# Designing a minibinder against L-threonylcarbamoyladenylate synthase

The target is L-threonylcarbamoyladenylate synthase from Zetaproteobacteria, possibly a single domain of it. Nothing here is measured: all structures and outcomes are computed predictions.

Target sequence: MKATSKKLAALNAAKTVRQGGLIAHYTDTLPGIAAHPRLKKSIQSLCRFKQRQGPFLLLADSIQTATKQIRFFSPALRRLIKTSWPGPVTIIVQAKPGLSKQCYNKASMAIRVDASMQTRQLAHACGGLLLSSSLNRRSKGSMIPDRKNQYRLHRLLRNRLAGDAGTGKASTILRVWRNDSTMIRP

Starting binder, 63 residues: MKKLTKKEAKELALELEGFISFIDKIGAETEKAKKEYKRSKKALKALKNGDTERALKYYFINN

The two are predicted to dock like this:
Amino acid sequence: MKATSKKLAALNAAKTVRQGGLIAHYTDTLPGIAAHPRLKKSIQSLCRFKQRQGPFLLLADSIQTATKQIRFFSPALRRLIKTSWPGPVTIIVQAKPGLSKQCYNKASMAIRVDASMQTRQLAHACGGLLLSSSLNRRSKGSMIPDRKNQYRLHRLLRNRLAGDAGTGKASTILRVWRNDSTMIRP
Amino acid sequence: MKKLTKKEAKELALELEGFISFIDKIGAETEKAKKEYKRSKKALKALKNGDTERALKYYFINN
């Protein structure tokens, strides 16, 4: 798909998210389900689909947008951001308030500036941030049919943002606190 | 051992709660993260009991 067509698709998908809906989308890693981090209706829909109250991932349109949401900086954090973003690295850090509670675990958030330009364009058109989670359900090995969830998935996939698939491997996750970092997931 | 102010203890408790909550939901895939999770739970329990000296011991010595 041409770069111009990918951008137009992201702008159109953003309309759904700004109206409180959900959009399935590709990232540089796994496909995700995007909600608006400030709209209660959108967040509640994500929670119902995932059958949990969070925390979910924040996808930022830029390093500048992501750093505005970060509460504390350190040399370790600045270096990690510089070497990792845009890219398939999720950072768990303390966050500034001002988003819905599902974006946080207490004072902490998980945030990434995705390498996919289309993902960043979608986030930008939604005000700079997206609340996202993987397309898979949280429950393990669920093979029992659920008509409501099958219907929700079918509707979601019909409205998906077409684009280029990522690696298919979950992002690296690092936690940063003060001047220390810890790899949670390689 | 440094003594925490009320503000510092509150801030540490919030960080520990956030970290514990994240690991509870996504798991830990490295030994360092698993150790930090265990230490964080012990430190948070100490903070909730008012024992800030013991909380710092768990957090710094095993971090």

The binder lies against a group of target strands and neighbouring loops. On its first helix, Phe22 nestles among target Pro55, Ile92, Asn105, Ser108, Met109 and Ala110, while Phe19, Ile23 and Ile26 cover target Ile184. The following loop hydrogen-bonds to the target backbone at Met183 and Ile184. Binder Glu15 and Glu36 form salt bridges with target Arg175, and Tyr59 in the third helix meets target Trp177.

Each trial makes replacements in the template, the best binder so far.

## Trial 1

Problem: Is the variant with Phe22 to Tyr, Lys25 to Arg and Ala33 to Lys a predicted upgrade or downgrade?

Solution: A large predicted downgrade. In the template, Phe22 fills its pocket, Lys25 leans on target Pro55, and Ala33 touches target Ile184. The variant cannot be placed reliably, so its contacts are unknown, and no single replacement can be blamed.

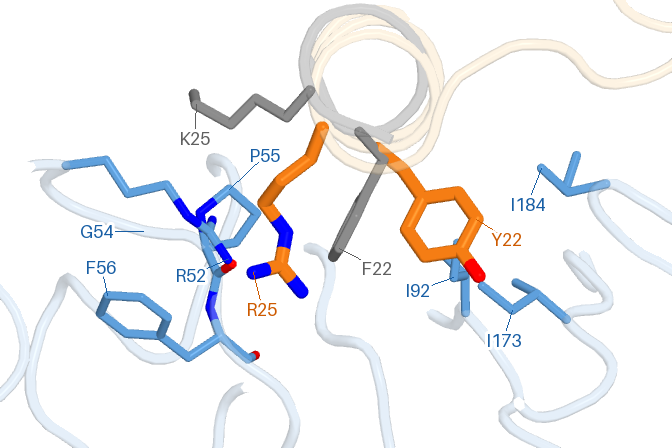
Phe22 to Tyr and Lys25 to Arg, overlaid on the template's pose near target Pro55 and Ile92, with old side chains gray, new ones orange and target residues blue. In every panel, a dashed line is a polar contact in that particular model; a bond that most other predictions lack is treated as absent in the text.

## Trial 2

Problem: Does Ala33 to Asp leave predicted binding unchanged?

Solution: No, predicted binding falls sharply, and no dependable pose emerges. Ala33, in the second helix, sits against target Ile184. A charged carboxylate is probably hard to accommodate beside that hydrophobic side chain.

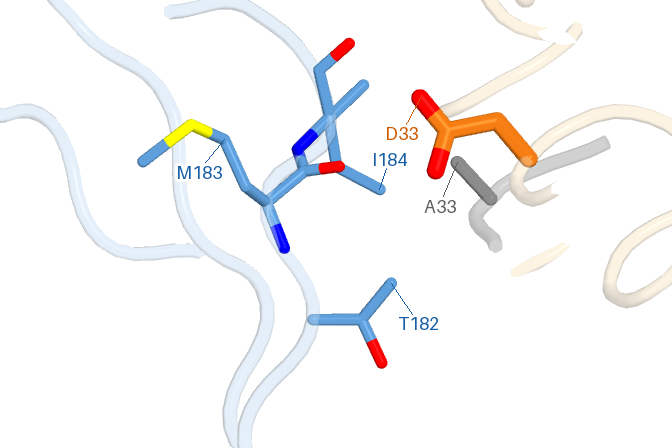
Ala33 to Asp, overlaid on the template's pose beside target Thr182, Met183 and Ile184.

## Trial 3

Problem: Is Phe22 to Met expected to keep, gain or lose binding?

Solution: It is expected to lose binding. Of the pocket that surrounds the phenyl ring, methionine retains only target Ile92, and a new salt bridge from binder Glu11 to target Arg71 does not compensate. A broad, flat ring seems to fill this space better than a flexible chain.

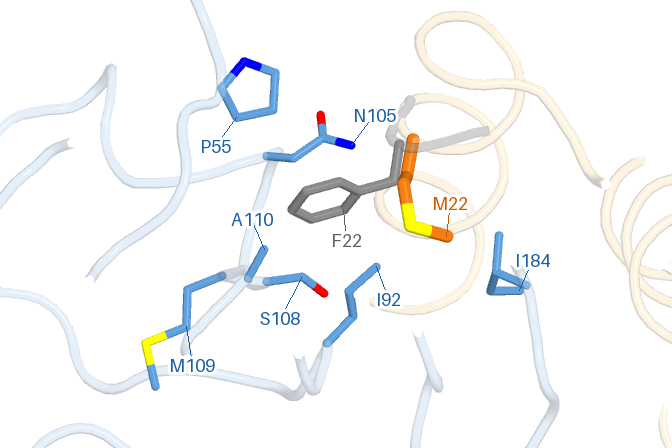
Phe22 to Met among target Pro55, Ile92, Asn105 and Ala110.

## Trial 4

Problem: In which direction do Phe19 to Glu, Lys32 to Arg and Glu36 to Gln push modelled binding?

Solution: Steeply downward, with the modelled placement uncertain. In the template, Phe19 covers target Arg175 and Ile184, Lys32 hydrogen-bonds to the backbone of target Ser181, and Glu36 pairs with Arg175. Putting a charge in place of the ring may be costly, but that replacement is not tested alone.

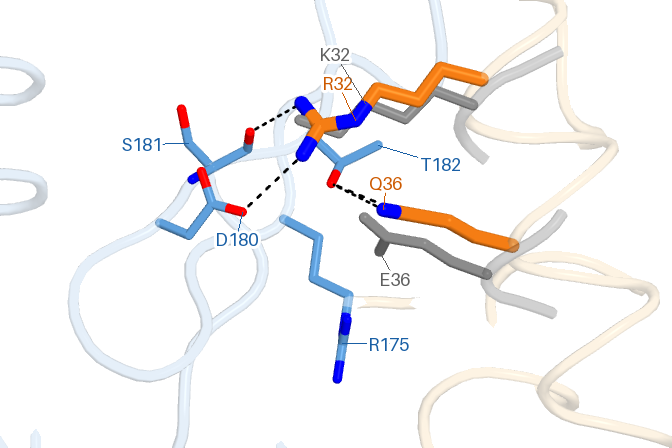
Lys32 to Arg and Glu36 to Gln near target Arg175, Ser181 and Thr182.

## Trial 5

Problem: Where, if anywhere, would Glu15 to Asp, Phe22 to Tyr and Glu29 to Ser move predicted binding?

Solution: The prediction moves downward. Asp15 keeps the salt bridge to target Arg175 but loses the hydrogen bond to target Gln94. Ser29 keeps the backbone pairing with target Ile184 but stops touching target Arg185. Tyr22 preserves the pocket contacts and adds a hydrogen bond to the backbone of target Ala110. Tyrosine can therefore fit, though its own effect is unknown.

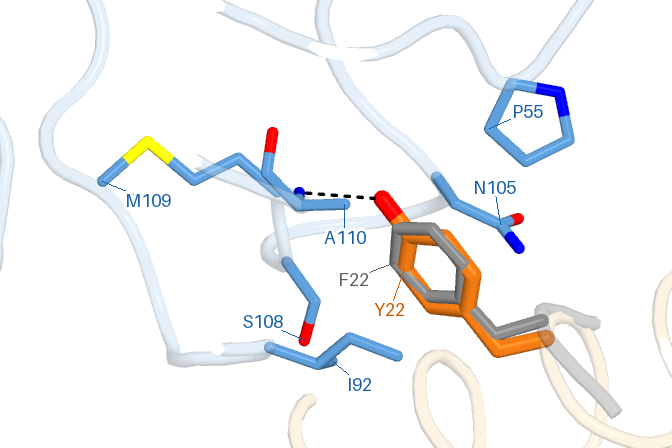
Phe22 to Tyr among target Pro55, Ile92 and Ala110.

## Trial 6

Problem: Would Glu15 to Ser, Lys32 to Asp and Glu36 to Phe strengthen the binder's predicted grip?

Solution: Yes, the predicted grip strengthens, and this variant becomes the template. Both glutamates give up their salt bridges to target Arg175. Ser15 hydrogen-bonds to it instead, and Phe36 lies against it and target Thr182. Asp32 loses the bond to target Ser181 and only grazes Thr182.

Elsewhere, binder Glu8 gains a salt bridge with target Arg178, while Ile26 and Ala33 loosen their contacts. An aromatic face can suit arginine's flat side chain, but the credit belongs to the replacements as a group.

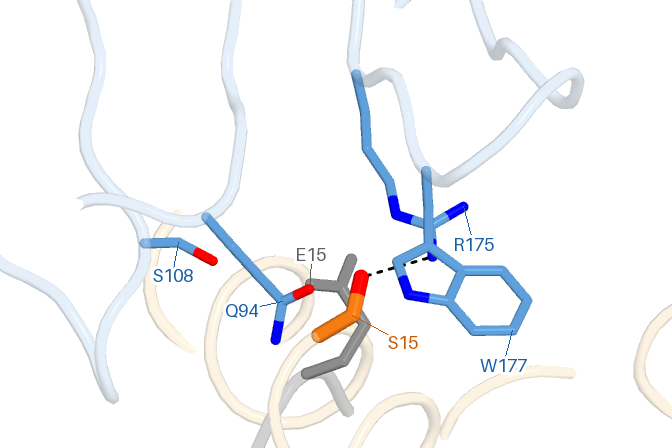
Glu15 to Ser beside target Gln94, Arg175 and Trp177.

## Trial 7

Problem: Do Ser15 to Lys, Phe22 to Met and Glu29 to Val make a predicted upgrade or downgrade?

Solution: A severe predicted downgrade, without a trustworthy pose. Lysine brings positive charge to where Ser15 bonds with target Arg175, and valine removes the glutamate lying along target Arg185. Either might add to the cost Met22 shows alone in trial 3.

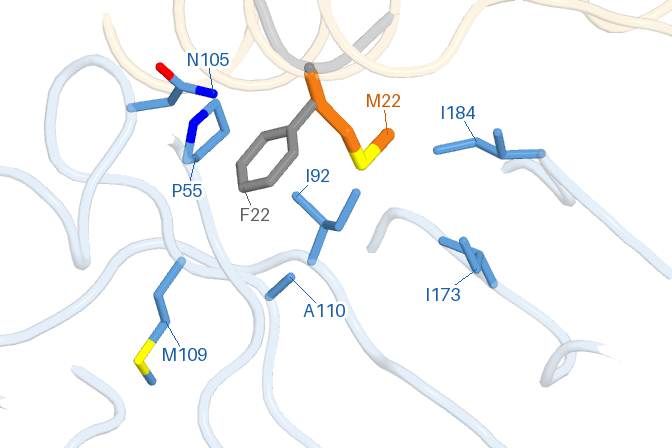
Phe22 to Met, overlaid on the template's pose near target Pro55, Ile92 and Ala110.

## Trial 8

Problem: Is computed binding unchanged by Leu14 to Asp?

Solution: No, computed binding drops a long way. Both residues merely brush target Gln94 and Lys106, so direct contacts explain little. Aspartate favors helices less than leucine does and may unsettle the first helix.

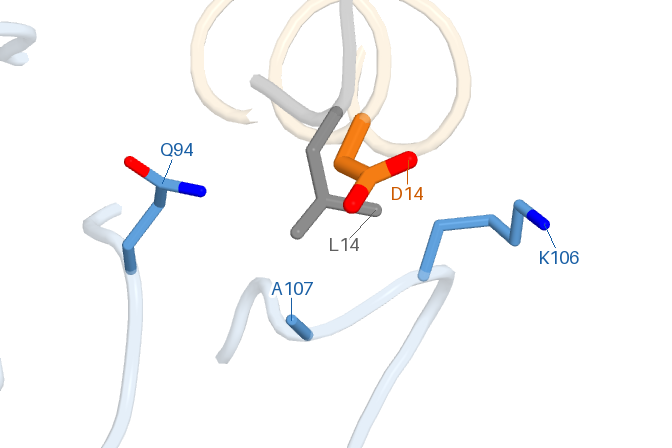
Leu14 to Asp near target Gln94, Lys106 and Ala107.

## Trial 9

Problem: With Glu29 to Leu, Ala33 to Ser and Phe36 to Val, is binding likely to be kept, gained or lost?

Solution: A heavy loss is predicted, and the binder's position becomes unclear. The variant removes the ring lying on target Arg175 and the glutamate beside target Arg185, and adds a hydroxyl near target Ile184. Their separate costs are unknown.

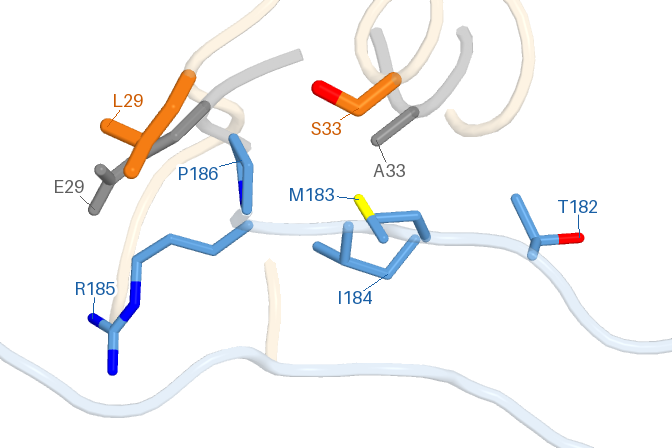
Glu29 to Leu and Ala33 to Ser along target Thr182 through Pro186.

## Trial 10

Problem: Which way does Glu8 to Asp push predicted binding?

Solution: Predicted binding goes down. The shorter side chain keeps the salt bridge to target Arg178 but no longer rests against it. Binder Glu11 switches from Arg178 to target Arg71, and Phe22 slips off target Ser108 and Met109, suggesting a small shift of the first helix.

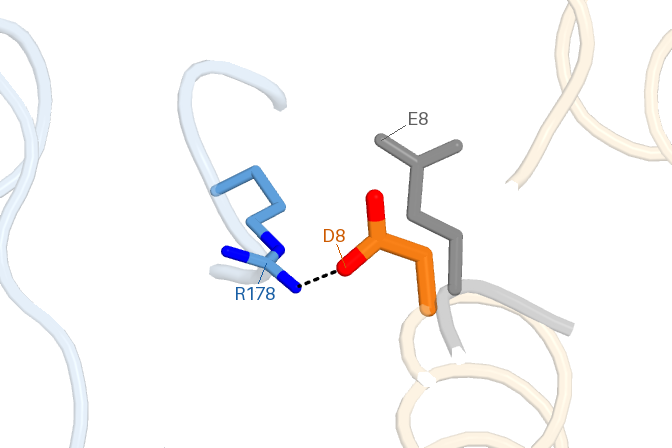
Glu8 to Asp beside target Arg178.

## Trial 11

Problem: In what direction, if any, would Ile26 to Trp, Glu29 to Phe and Thr30 to Phe move modelled binding?

Solution: Far downward in the model. Trp26 reaches target Phe56, Ala110 and Ile173 and hydrogen-bonds to the backbone of target Pro55. However, Phe29 loses the backbone pairing with target Ile184, and Phe30, though it touches target Ile184 through Pro186, loses the bond to Met183. The added packing apparently cannot replace the loop's hydrogen bonds.

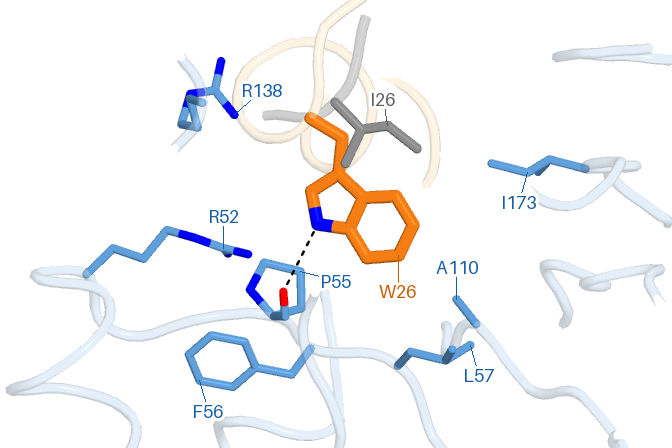
Ile26 to Trp near target Pro55, Phe56, Ala110 and Ile173.

## Trial 12

Problem: Would Thr30 to Ser tighten the predicted grip?

Solution: No, the predicted grip weakens greatly. Threonine hydrogen-bonds to the backbone of target Met183 and fits against Met183 and Pro186, whereas serine makes only glancing contact. Threonine's methyl group probably both supplies packing and orients the hydroxyl.

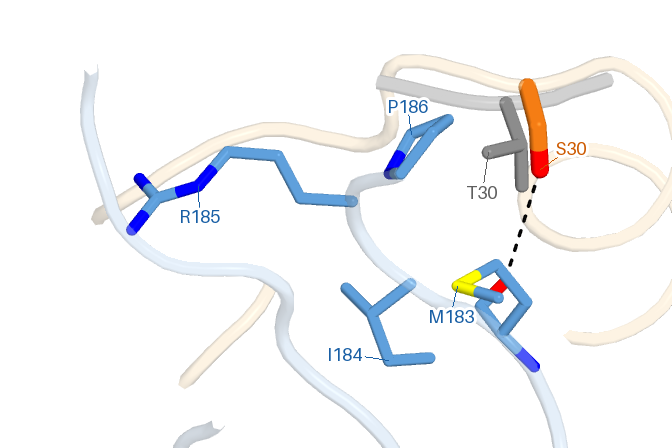
Thr30 to Ser beside target Met183, Ile184 and Pro186.

## Trial 13

Problem: Is Glu17 to Tyr an upgrade or a downgrade for predicted binding?

Solution: A predicted downgrade. Both side chains rest on target Lys106, but tyrosine lacks the complementary charge, which may matter. Farther along the helix, binder Glu8 also loses its salt bridge with target Arg178.

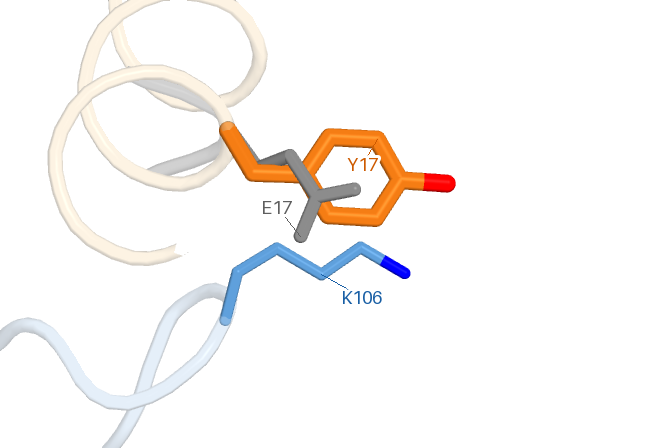
Glu17 to Tyr beside target Lys106.

## Trial 14

Problem: Does Leu12 to Trp leave computed binding where it is?

Solution: No, computed binding falls considerably. Tryptophan touches target Trp177 just as leucine does, but binder Glu11 loses its backbone bond to target Gln94, and Glu29 loses its pairing with target Ile184. The bulkier ring may lever the binder out of position.

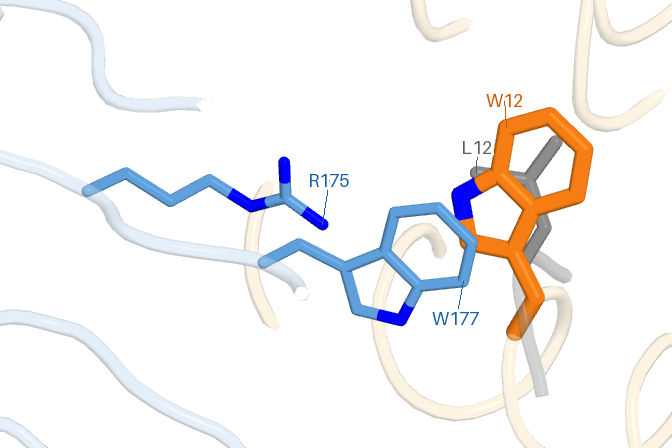
Leu12 to Trp near target Arg175 and Trp177.

## Trial 15

Problem: Should we expect Asn63 to Arg to keep, gain or lose binding?

Solution: A gain is expected, and the variant becomes the template. At the binder's C-terminus, asparagine hardly reaches target Asp180, while the longer, positive arginine lies against it and forms a salt bridge. This seems to outweigh some contact lost between the first helix and target Arg178.

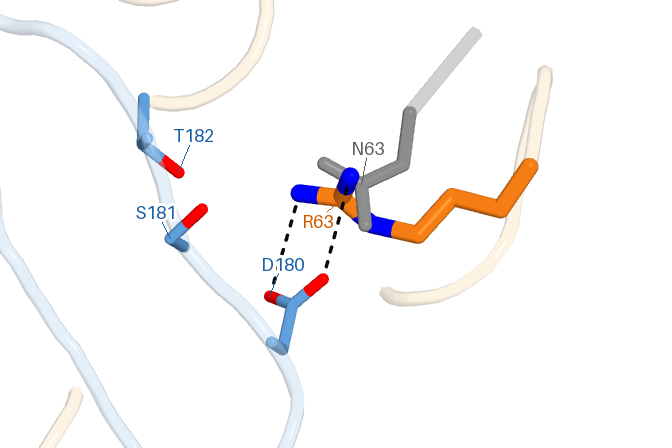
Asn63 to Arg near target Asp180, Ser181 and Thr182.

## Trial 16

Problem: In which direction do Leu12 to Gln, Ser21 to Val and Glu29 to Lys push predicted binding?

Solution: Sharply downward in the prediction, with no reliable placement. Glutamine puts a polar group where leucine meets target Trp177, valine cannot make serine's side-chain hydrogen bond to target Asn105, and lysine brings like charge toward target Arg185. Any of these could contribute.

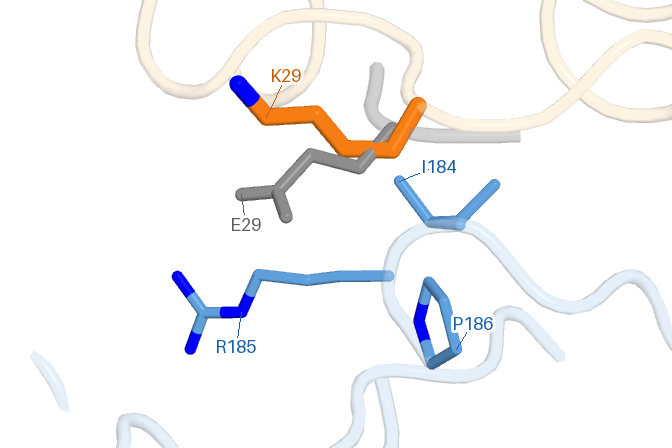
Glu29 to Lys beside target Ile184, Arg185 and Pro186.

## The resulting design

The best design is the template from trial 15, carrying Glu15 to Ser, Lys32 to Asp, Glu36 to Phe and Asn63 to Arg. It is predicted to bind far better than the start, with a confidently modelled interface.

Final sequence: MKKLTKKEAKELALSLEGFISFIDKIGAETEDAKKFYKRSKKALKALKNGDTERALKYYFINR

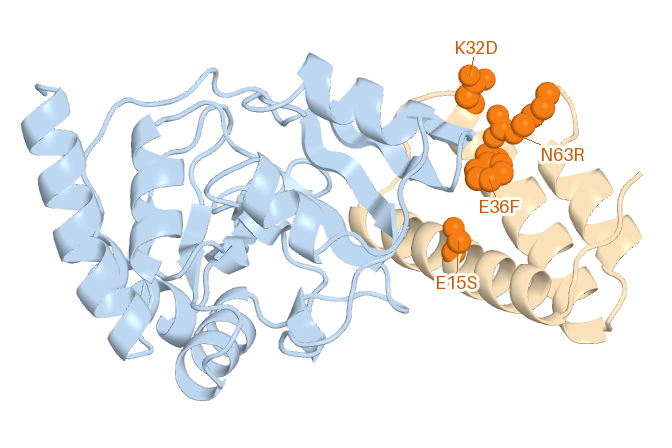
The whole final complex, with the target pale blue, the binder pale orange and side chains differing from the start as orange spheres.

## What this target wants

The predictions favor an aromatic ring at binder position 22, in the pocket around target Pro55, Ile92 and Ala110, with hydrophobic Phe19 and Ile23 covering target Ile184. They favor a loop bonded to the target backbone through Glu29 and Thr30, with threonine clearly preferred to serine.

Around target Arg175, Ser15 and Phe36 are favored as a set with Asp32. Leu12 and Tyr59 cover target Trp177. At the edges, the predictions favor complementary charges with enough reach: Glu8 for target Arg178, Glu17 near target Lys106, and Arg63 for target Asp180.

They disfavor aspartate at binder positions 14 and 33, tryptophan at 12, methionine at 22, and added bulk that comes at the expense of the loop's hydrogen bonds.